A leucine on a helix of the phage head-tail adapter protein sits where two loops of a nanobody meet this target. It belongs to a hydrophobic patch bordered by polar and acidic side chains.

Target sequence: MAGITLAQAQAQLDAYLAAEIAVLANQSYEISGRKFTRADLASIQLGIETWSNRVSLLSTRSQGRGRARTVVLGG

Starting nanobody: QVQLQESGGGTVQPGGSLKLSCSAAPETSLVIKIMGWFRQAPGQEREFVAGIRWRGGSTYYADSVKGRFTISRDNAMNAVYLQMNSVKAEDTAVYYCAAQFLRKELDDEKNYVYWGQGTQVTVSS

A model of the two together, with the target as the first chain:
């Protein structure tokens, strides 16, 4: 998390979404030297989850949308 | 890159109707799980309006719009619509469509990671 910008997290999410699109069409896709195929769909979806959560967190902090105030811990 | 395009905004009188559209590229619709509409009035926080699951079509609405607004989708057109009926002055806002790529809560803004640019709806006498 620390040291990752919103733009970097967005780029990773875009790559995993592109990978899912490709493997659903029975194509392969490469991210950072790793090749993904239909057999890797679960790993792709985990990447989507990971990077979606990172984009969400970074967007909230950088844009201050509704969460800029101090919050009481409550889960 | 996911791109969402809103259209259909404009001026409408109280009690009138307006239909908003949000489209995505055909390949993007393969990976979208949930689409939602949010709105932001001047000086207000952005708030949830309505959401729909891409598969199965189940919907969820904010209490303030239940019975007046209907969200629907057209899988062939890769589009989501918001039918706004019986509009009120309080419905004046910029309306945004947004997408989730995970199957999470429809009304939680932080789950939506791609957003359109917004379309203005003005309800005026």
């Amino acid at each position: 998390m620390a040291g990752i910008t919103l733009a970097q997290a967005q780029a990773q999410l875009d790559a995993y979404l592109a990978a899912e699109i490709a493997v659903l069409a029975n194509q392969s896709y490469e991210i950072s030297g790793r090749k993904f195929t239909r057999a890797d769909l679960a790993s792709i979806q985990l990447g989507i989850e990971t990077w979606s959560n990172r984009v969400s967190l970074l967007s909230t902090r950088s844009q201050g949308r509704g969460r800029a105030r101090t919050v009481v811990l409550g889960g | 890159q996911v791109q969402l395009q809103e259209s259909g905004g404009g001026t409408v009188q109280p009690g009138g109707s307006l239909k908003l559209s949000c489209s995505a590229a055909p390949e993007t619709s393969l990976v979208i799980k949930i689409m939602g509409w949010f709105r932001q009035a001047p000086g207000q926080e952005r708030e949830f309006v309505a959401g729909i699951r891409w598969r199965g079509g189940s919907t969820y609405y904010a209490d303030s719009v239940k019975g007046r607004f209907t969200i629907s989708r057209d899988n062939a057109m890769n589009a989501v619509y918001l039918q706004m009926n019986s509009v009120k002055a309080e419905d004046t806002a910029v309306y945004y469509c947004a997408a989730q790529f995970l199957r999470k809560e429809l009304d939680d803004e932080k789950n939506y990671v791609y957003w359109g640019q917004g379309t203005q709806v003005t309800v005026s006498s």

All structures and outcomes here are computed, by predicting each complex and scoring its interface, rather than measured. Numbering runs sequentially along each chain, without an antibody scheme.

That leucine, target L17, initially touches binder V31 in CDR1 and binder F101 and Y114 in CDR3. Each trial changes the template, meaning the best nanobody so far.

## Trial 1

What do F101→V and L102→W do together in CDR3?

The pair is predicted to be very harmful. In the template, F101 rests on target L17, and L102 on target E49 and S52. The variant cannot be placed reliably, so its contacts offer no explanation.

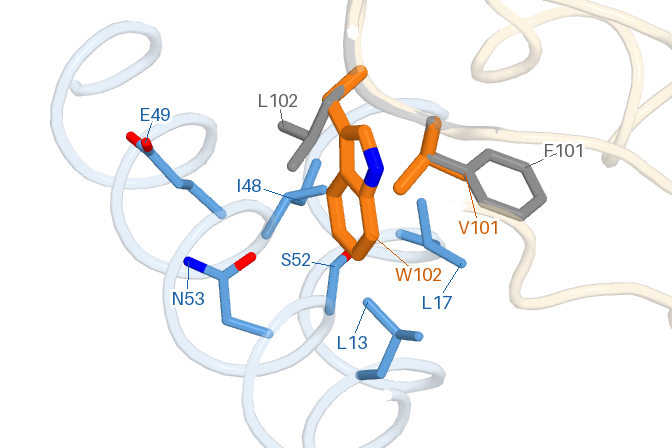
F101→V and L102→W laid onto the earlier pose near target L13, L17, E49 and S52, with old side chains gray, new ones orange and target residues blue. Throughout, dashed lines are the polar contacts of just the one model drawn; a bond that most other predictions lack is treated as absent in the text.

## Trial 2

How does V31→W in CDR1 fare with E109→N in CDR3?

It underperforms in silico. Binder V31 fits against target L17, E20 and I21, while binder E109 only grazes target R65. Tryptophan may be too bulky for the valine's place, but no dependable pose emerges to confirm this.

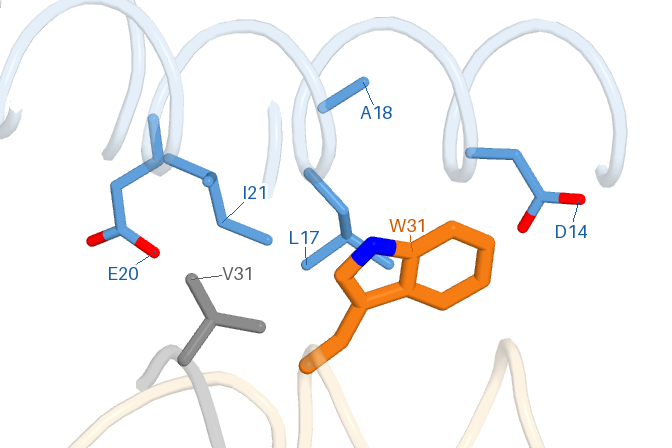
V31→W beside target L17, E20 and I21.

## Trial 3

What follows from N111→S alone in CDR3?

The change is predicted to be harmless, with no gain, and is not kept. The pose shifts, but neither side chain has a lasting contact with the target, which fits the neutral result.

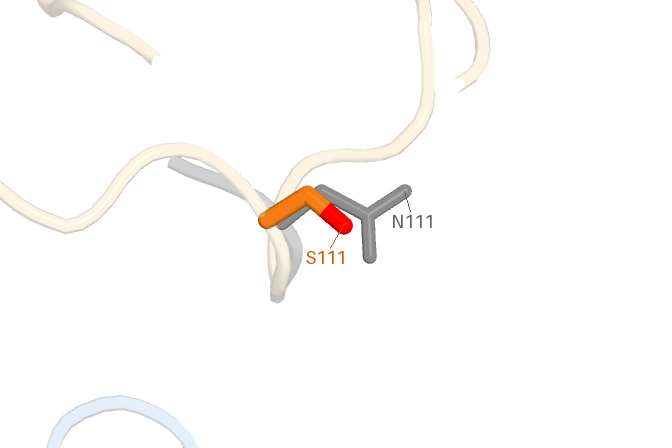
N111→S, with no target residue near enough to draw.

## Trial 4

What happens with V113→S and Y114→L, late in CDR3?

Predicted binding is weaker, and the pose is uncertain. Binder V113 lies against target L13, S52 and V55, while binder Y114 covers target L13 and L17 and hydrogen-bonds to target D14. Serine offers less nonpolar surface and leucine cannot make that bond, so either loss could matter.

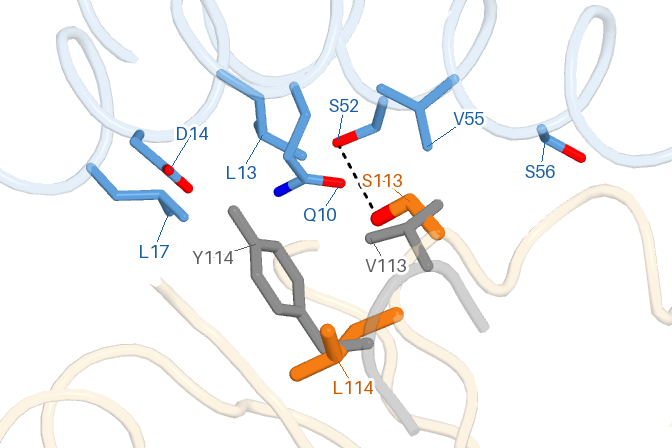
V113→S and Y114→L near target L13, D14, L17 and V55.

## Trial 5

How do the neighboring CDR3 changes L102→W and R103→P compare with the template?

They outperform it in silico and are carried forward. Leucine touches target E49 and S52, whereas tryptophan's broad ring lies along target Q45 and E49. Position 103 has no steady contact before or after, though proline may stiffen the loop. This trial cannot divide the credit.

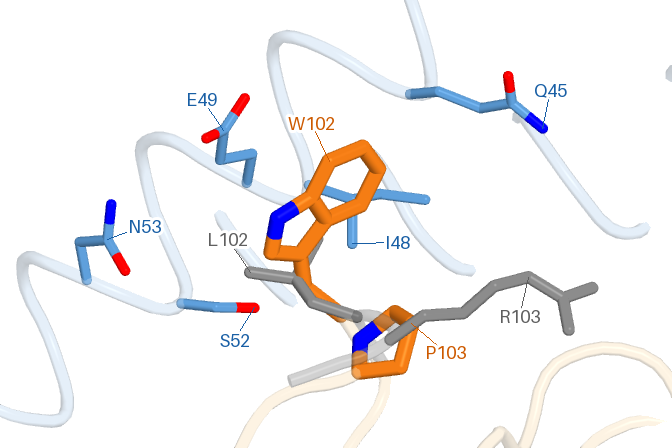
L102→W and R103→P near target Q45, E49 and S52.

## Trial 6

What comes of W102→Q with K110→S, both in CDR3?

The calculation disfavors the pair. Glutamine keeps the contact with target E49 but loses target Q45, while the backbone at binder 110 still bonds to target S56. A new hydrogen bond from binder Q100 to target S52 apparently cannot make up for the missing ring.

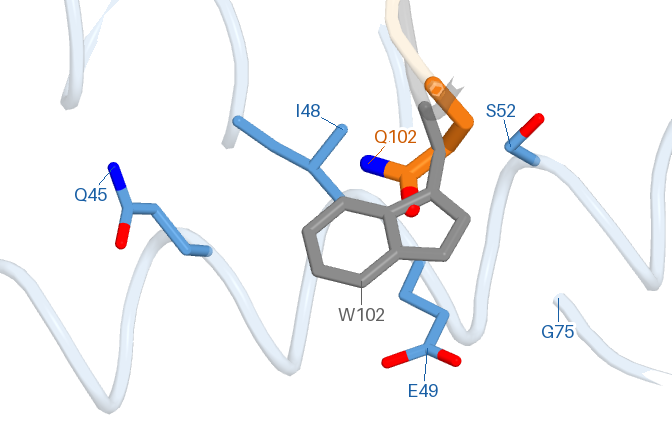
W102→Q beside target Q45 and E49.

## Trial 7

And if K110→S is paired with W102→T?

This variant is inferior by the score. Threonine touches target I48 and hydrogen-bonds to target E49, which also gains a salt bridge from binder K104. Binder Q100 bonds to target S52, and the backbone bond at binder 110 persists. Losing target Q45, and bringing binder R46 near the equally positive target R65, may outweigh those additions.

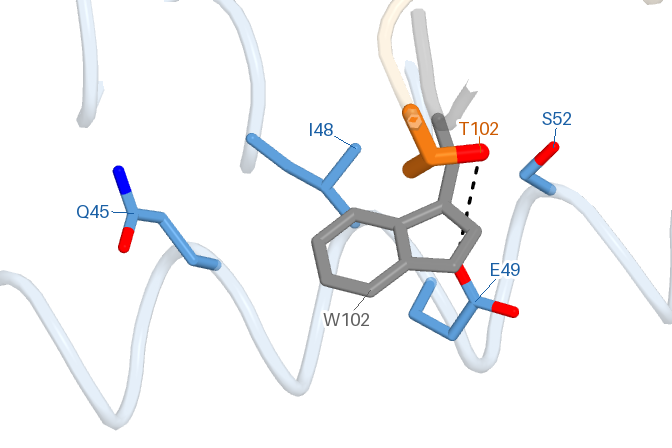
W102→T beside target Q45, I48 and E49.

## Trial 8

What is the effect of K104→H and Y114→F in CDR3?

Predicted binding is much weaker, with no trustworthy pose. In the template, K104 hydrogen-bonds to target N53, and Y114 to target D14. Histidine has less reach and phenylalanine lacks the hydroxyl, so both bonds may be lost.

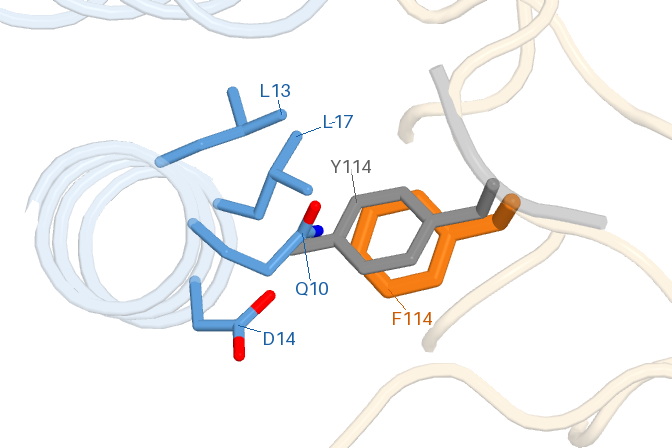
Y114→F near target L13, D14 and L17.

## Trial 9

How does the design respond to E27→D in CDR1 and V113→W in CDR3?

It underperforms badly in silico and has no settled placement. The shorter aspartate may lose the glutamate's contact with target I21, and tryptophan may crowd the space that valine fills between target L13, S52 and V55.

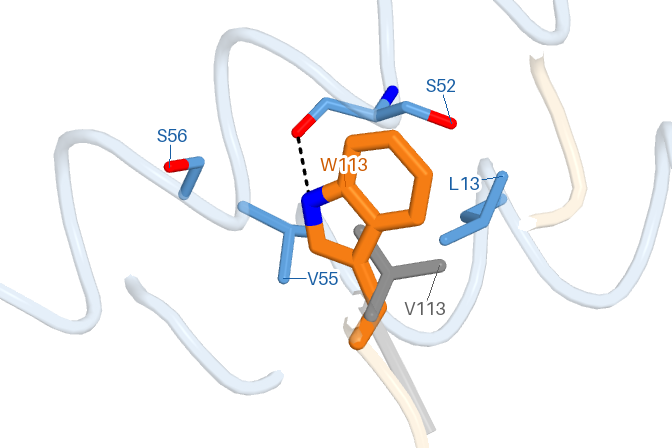
V113→W among target L13, S52, V55 and S56.

## Trial 10

What does F101→V do by itself?

It is predicted to be helpful and joins the template. Phenylalanine touches target L17, but the compact, branched valine meets both target L13 and L17, and binder V31 regains contact with target L17.

This design differs from the variant in trial 1 only by R103→P. The proline therefore matters in this setting, perhaps by shaping the loop to present binder V101 and W102 together.

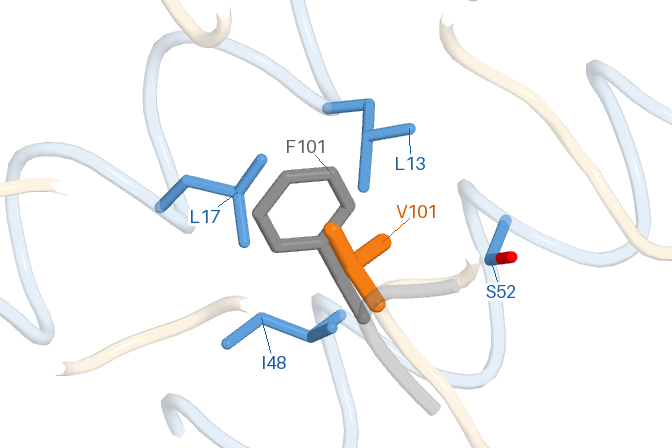
F101→V beside target L13 and L17.

## Trial 11

Where do V101→F and W102→P lead?

The calculation strongly disfavors them. Phenylalanine gives up target L13, and proline touches target E49 and S52 without reaching target Q45. The pose shifts and binder Y114 picks up target Q10, seemingly too little compensation.

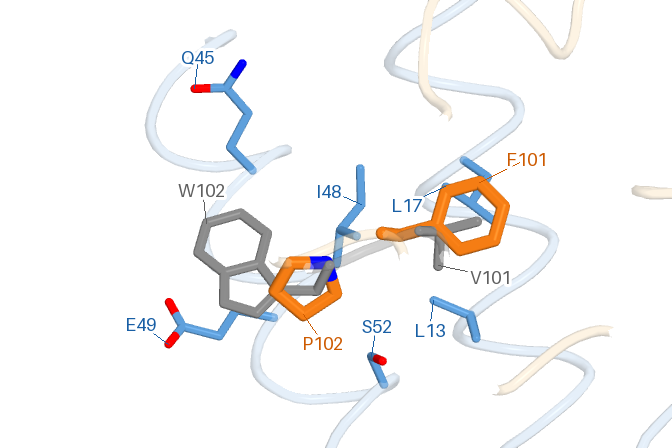
V101→F and W102→P near target L13, L17, Q45 and E49.

## Trial 12

What results from combining K110→S and N111→S?

The combination is superior by the score, and both changes enter the template. Binder S110 keeps the backbone bond to target S56 and adds another through its hydroxyl. Binder 111 still only brushes that serine, and binder K104 loses its bond to target N53. Short side chains may suit this stretch, though neither change is isolated here.

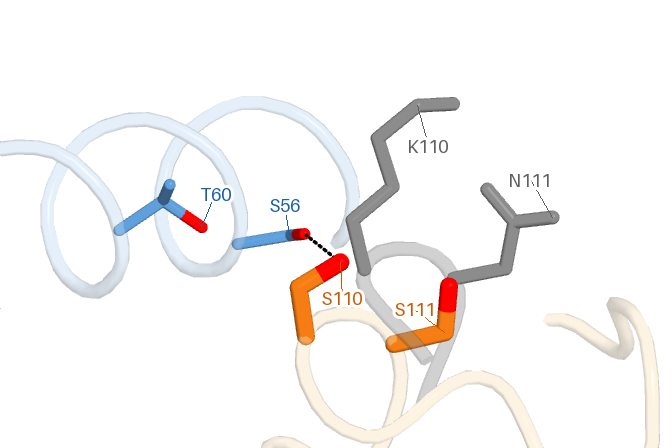
K110→S and N111→S near target S56 and T60.

## Trial 13

How do V101→L and W102→M fare?

They are predicted to be very harmful, leaving the pose unresolved. Both new residues are hydrophobic, so shape may be the issue: valine fits against target L13 and L17, and the flat ring against target Q45 and E49.

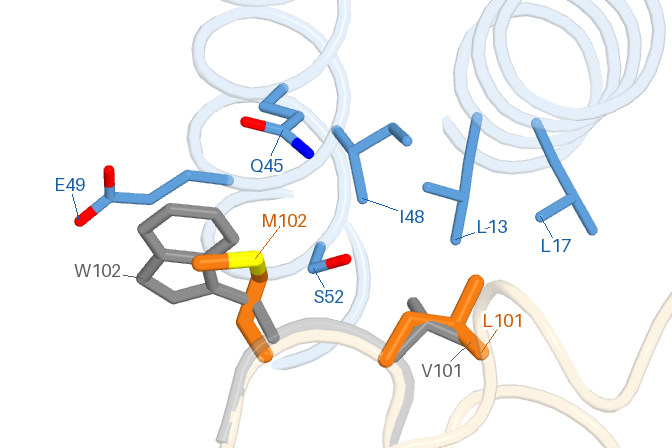
V101→L and W102→M near target L13, L17, Q45 and E49.

## Trial 14

What about E27→Y together with V101→Y?

The result is far inferior by the score. Binder Y27 only skims target I21, on which glutamate rests, and binder Y101 keeps target L17 but loses target L13. The pose shifts and binder Q1 leaves target D14, suggesting that the added bulk displaces the nanobody.

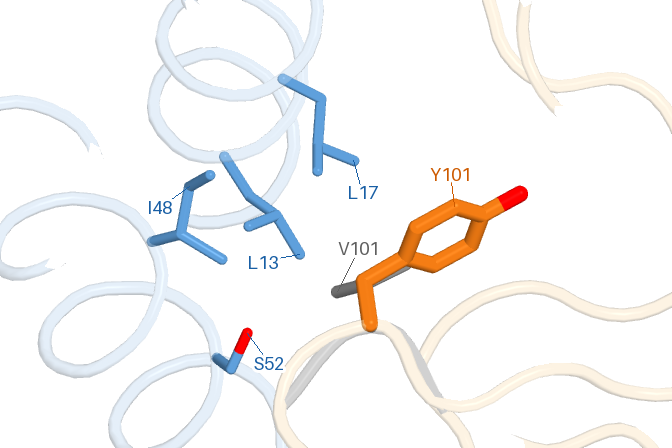
V101→Y beside target L13 and L17.

## Trial 15

What happens when V101→L accompanies V113→Q?

Predicted binding is much weaker, and no reliable pose is found. Both template valines touch target L13, with binder V113 also meeting target V55 and S56. Longer side chains may fit poorly here, and glutamine would bring a polar amide to a largely nonpolar spot.

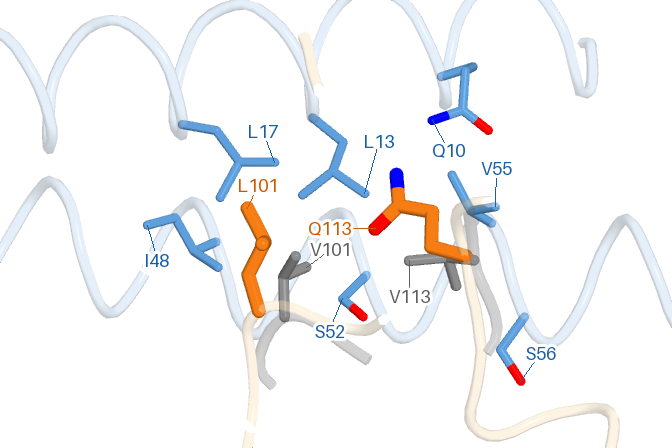
V101→L and V113→Q laid onto the earlier pose near target L13, L17, V55 and S56.

## Trial 16

What does S110→A do on its own?

It is level with the template by the score, so serine stays. Alanine keeps the backbone bond to target S56 but loses the side-chain bond, while binder K104 regains target N53. The hydroxyl appears dispensable, or else the recovered bond offsets its loss.

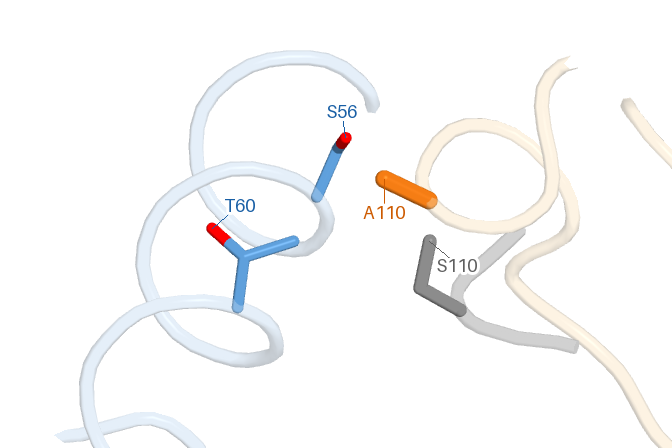
S110→A near target S56 and T60.

## Trial 17

How does W102→T fare alone?

It underperforms in silico. Threonine retains target E49 but loses target Q45, the pose shifts, and binder Q1 parts from target D14. This isolated change supports the inference that tryptophan's reach is useful.

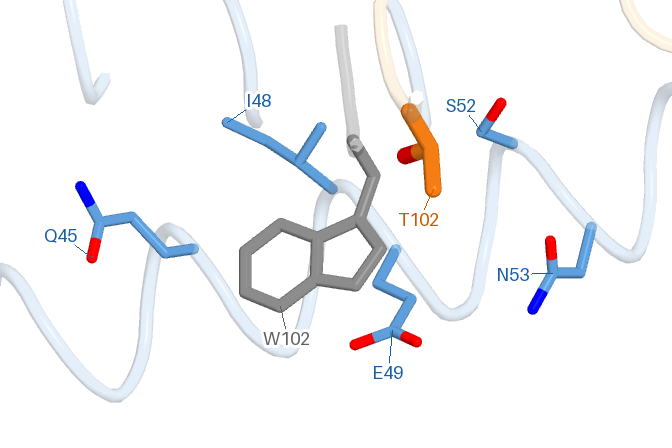
W102→T beside target Q45, E49 and S52.

## The resulting design

The overall best is the template from trial 12, carrying F101→V, L102→W, R103→P, K110→S and N111→S. It far outperforms the starting nanobody in silico, and its interface is predicted with moderate confidence.

Final sequence: QVQLQESGGGTVQPGGSLKLSCSAAPETSLVIKIMGWFRQAPGQEREFVAGIRWRGGSTYYADSVKGRFTISRDNAMNAVYLQMNSVKAEDTAVYYCAAQVWPKELDDESSYVYWGQGTQVTVSS

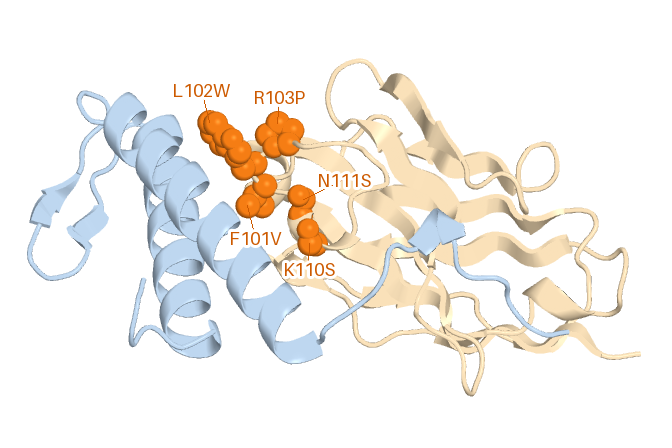
The whole final complex, with the target pale blue, the binder pale orange and side chains that differ from the start as orange spheres.

The predictions favor compact hydrophobic side chains on the target's nonpolar patch: binder V101 on target L13 and L17, binder V113 on target L13 and V55, and binder V31 on target L17 and I21. They favor large rings at its borders, with binder W102 along target Q45 and E49, and binder Y114 covering the leucines while hydrogen-bonding to target Q10 and D14. Proline at binder 103 supports this arrangement without a steady contact of its own. At binder 110, either serine or alanine serves, with the backbone bonding to target S56.

The calculations argue against aromatic bulk at binder 31, 101 and 113, polar residues at 113, and replacing Y114, although most of this evidence comes from paired changes. They also disfavor giving up binder W102 for a smaller side chain, even when new hydrogen bonds appear in return.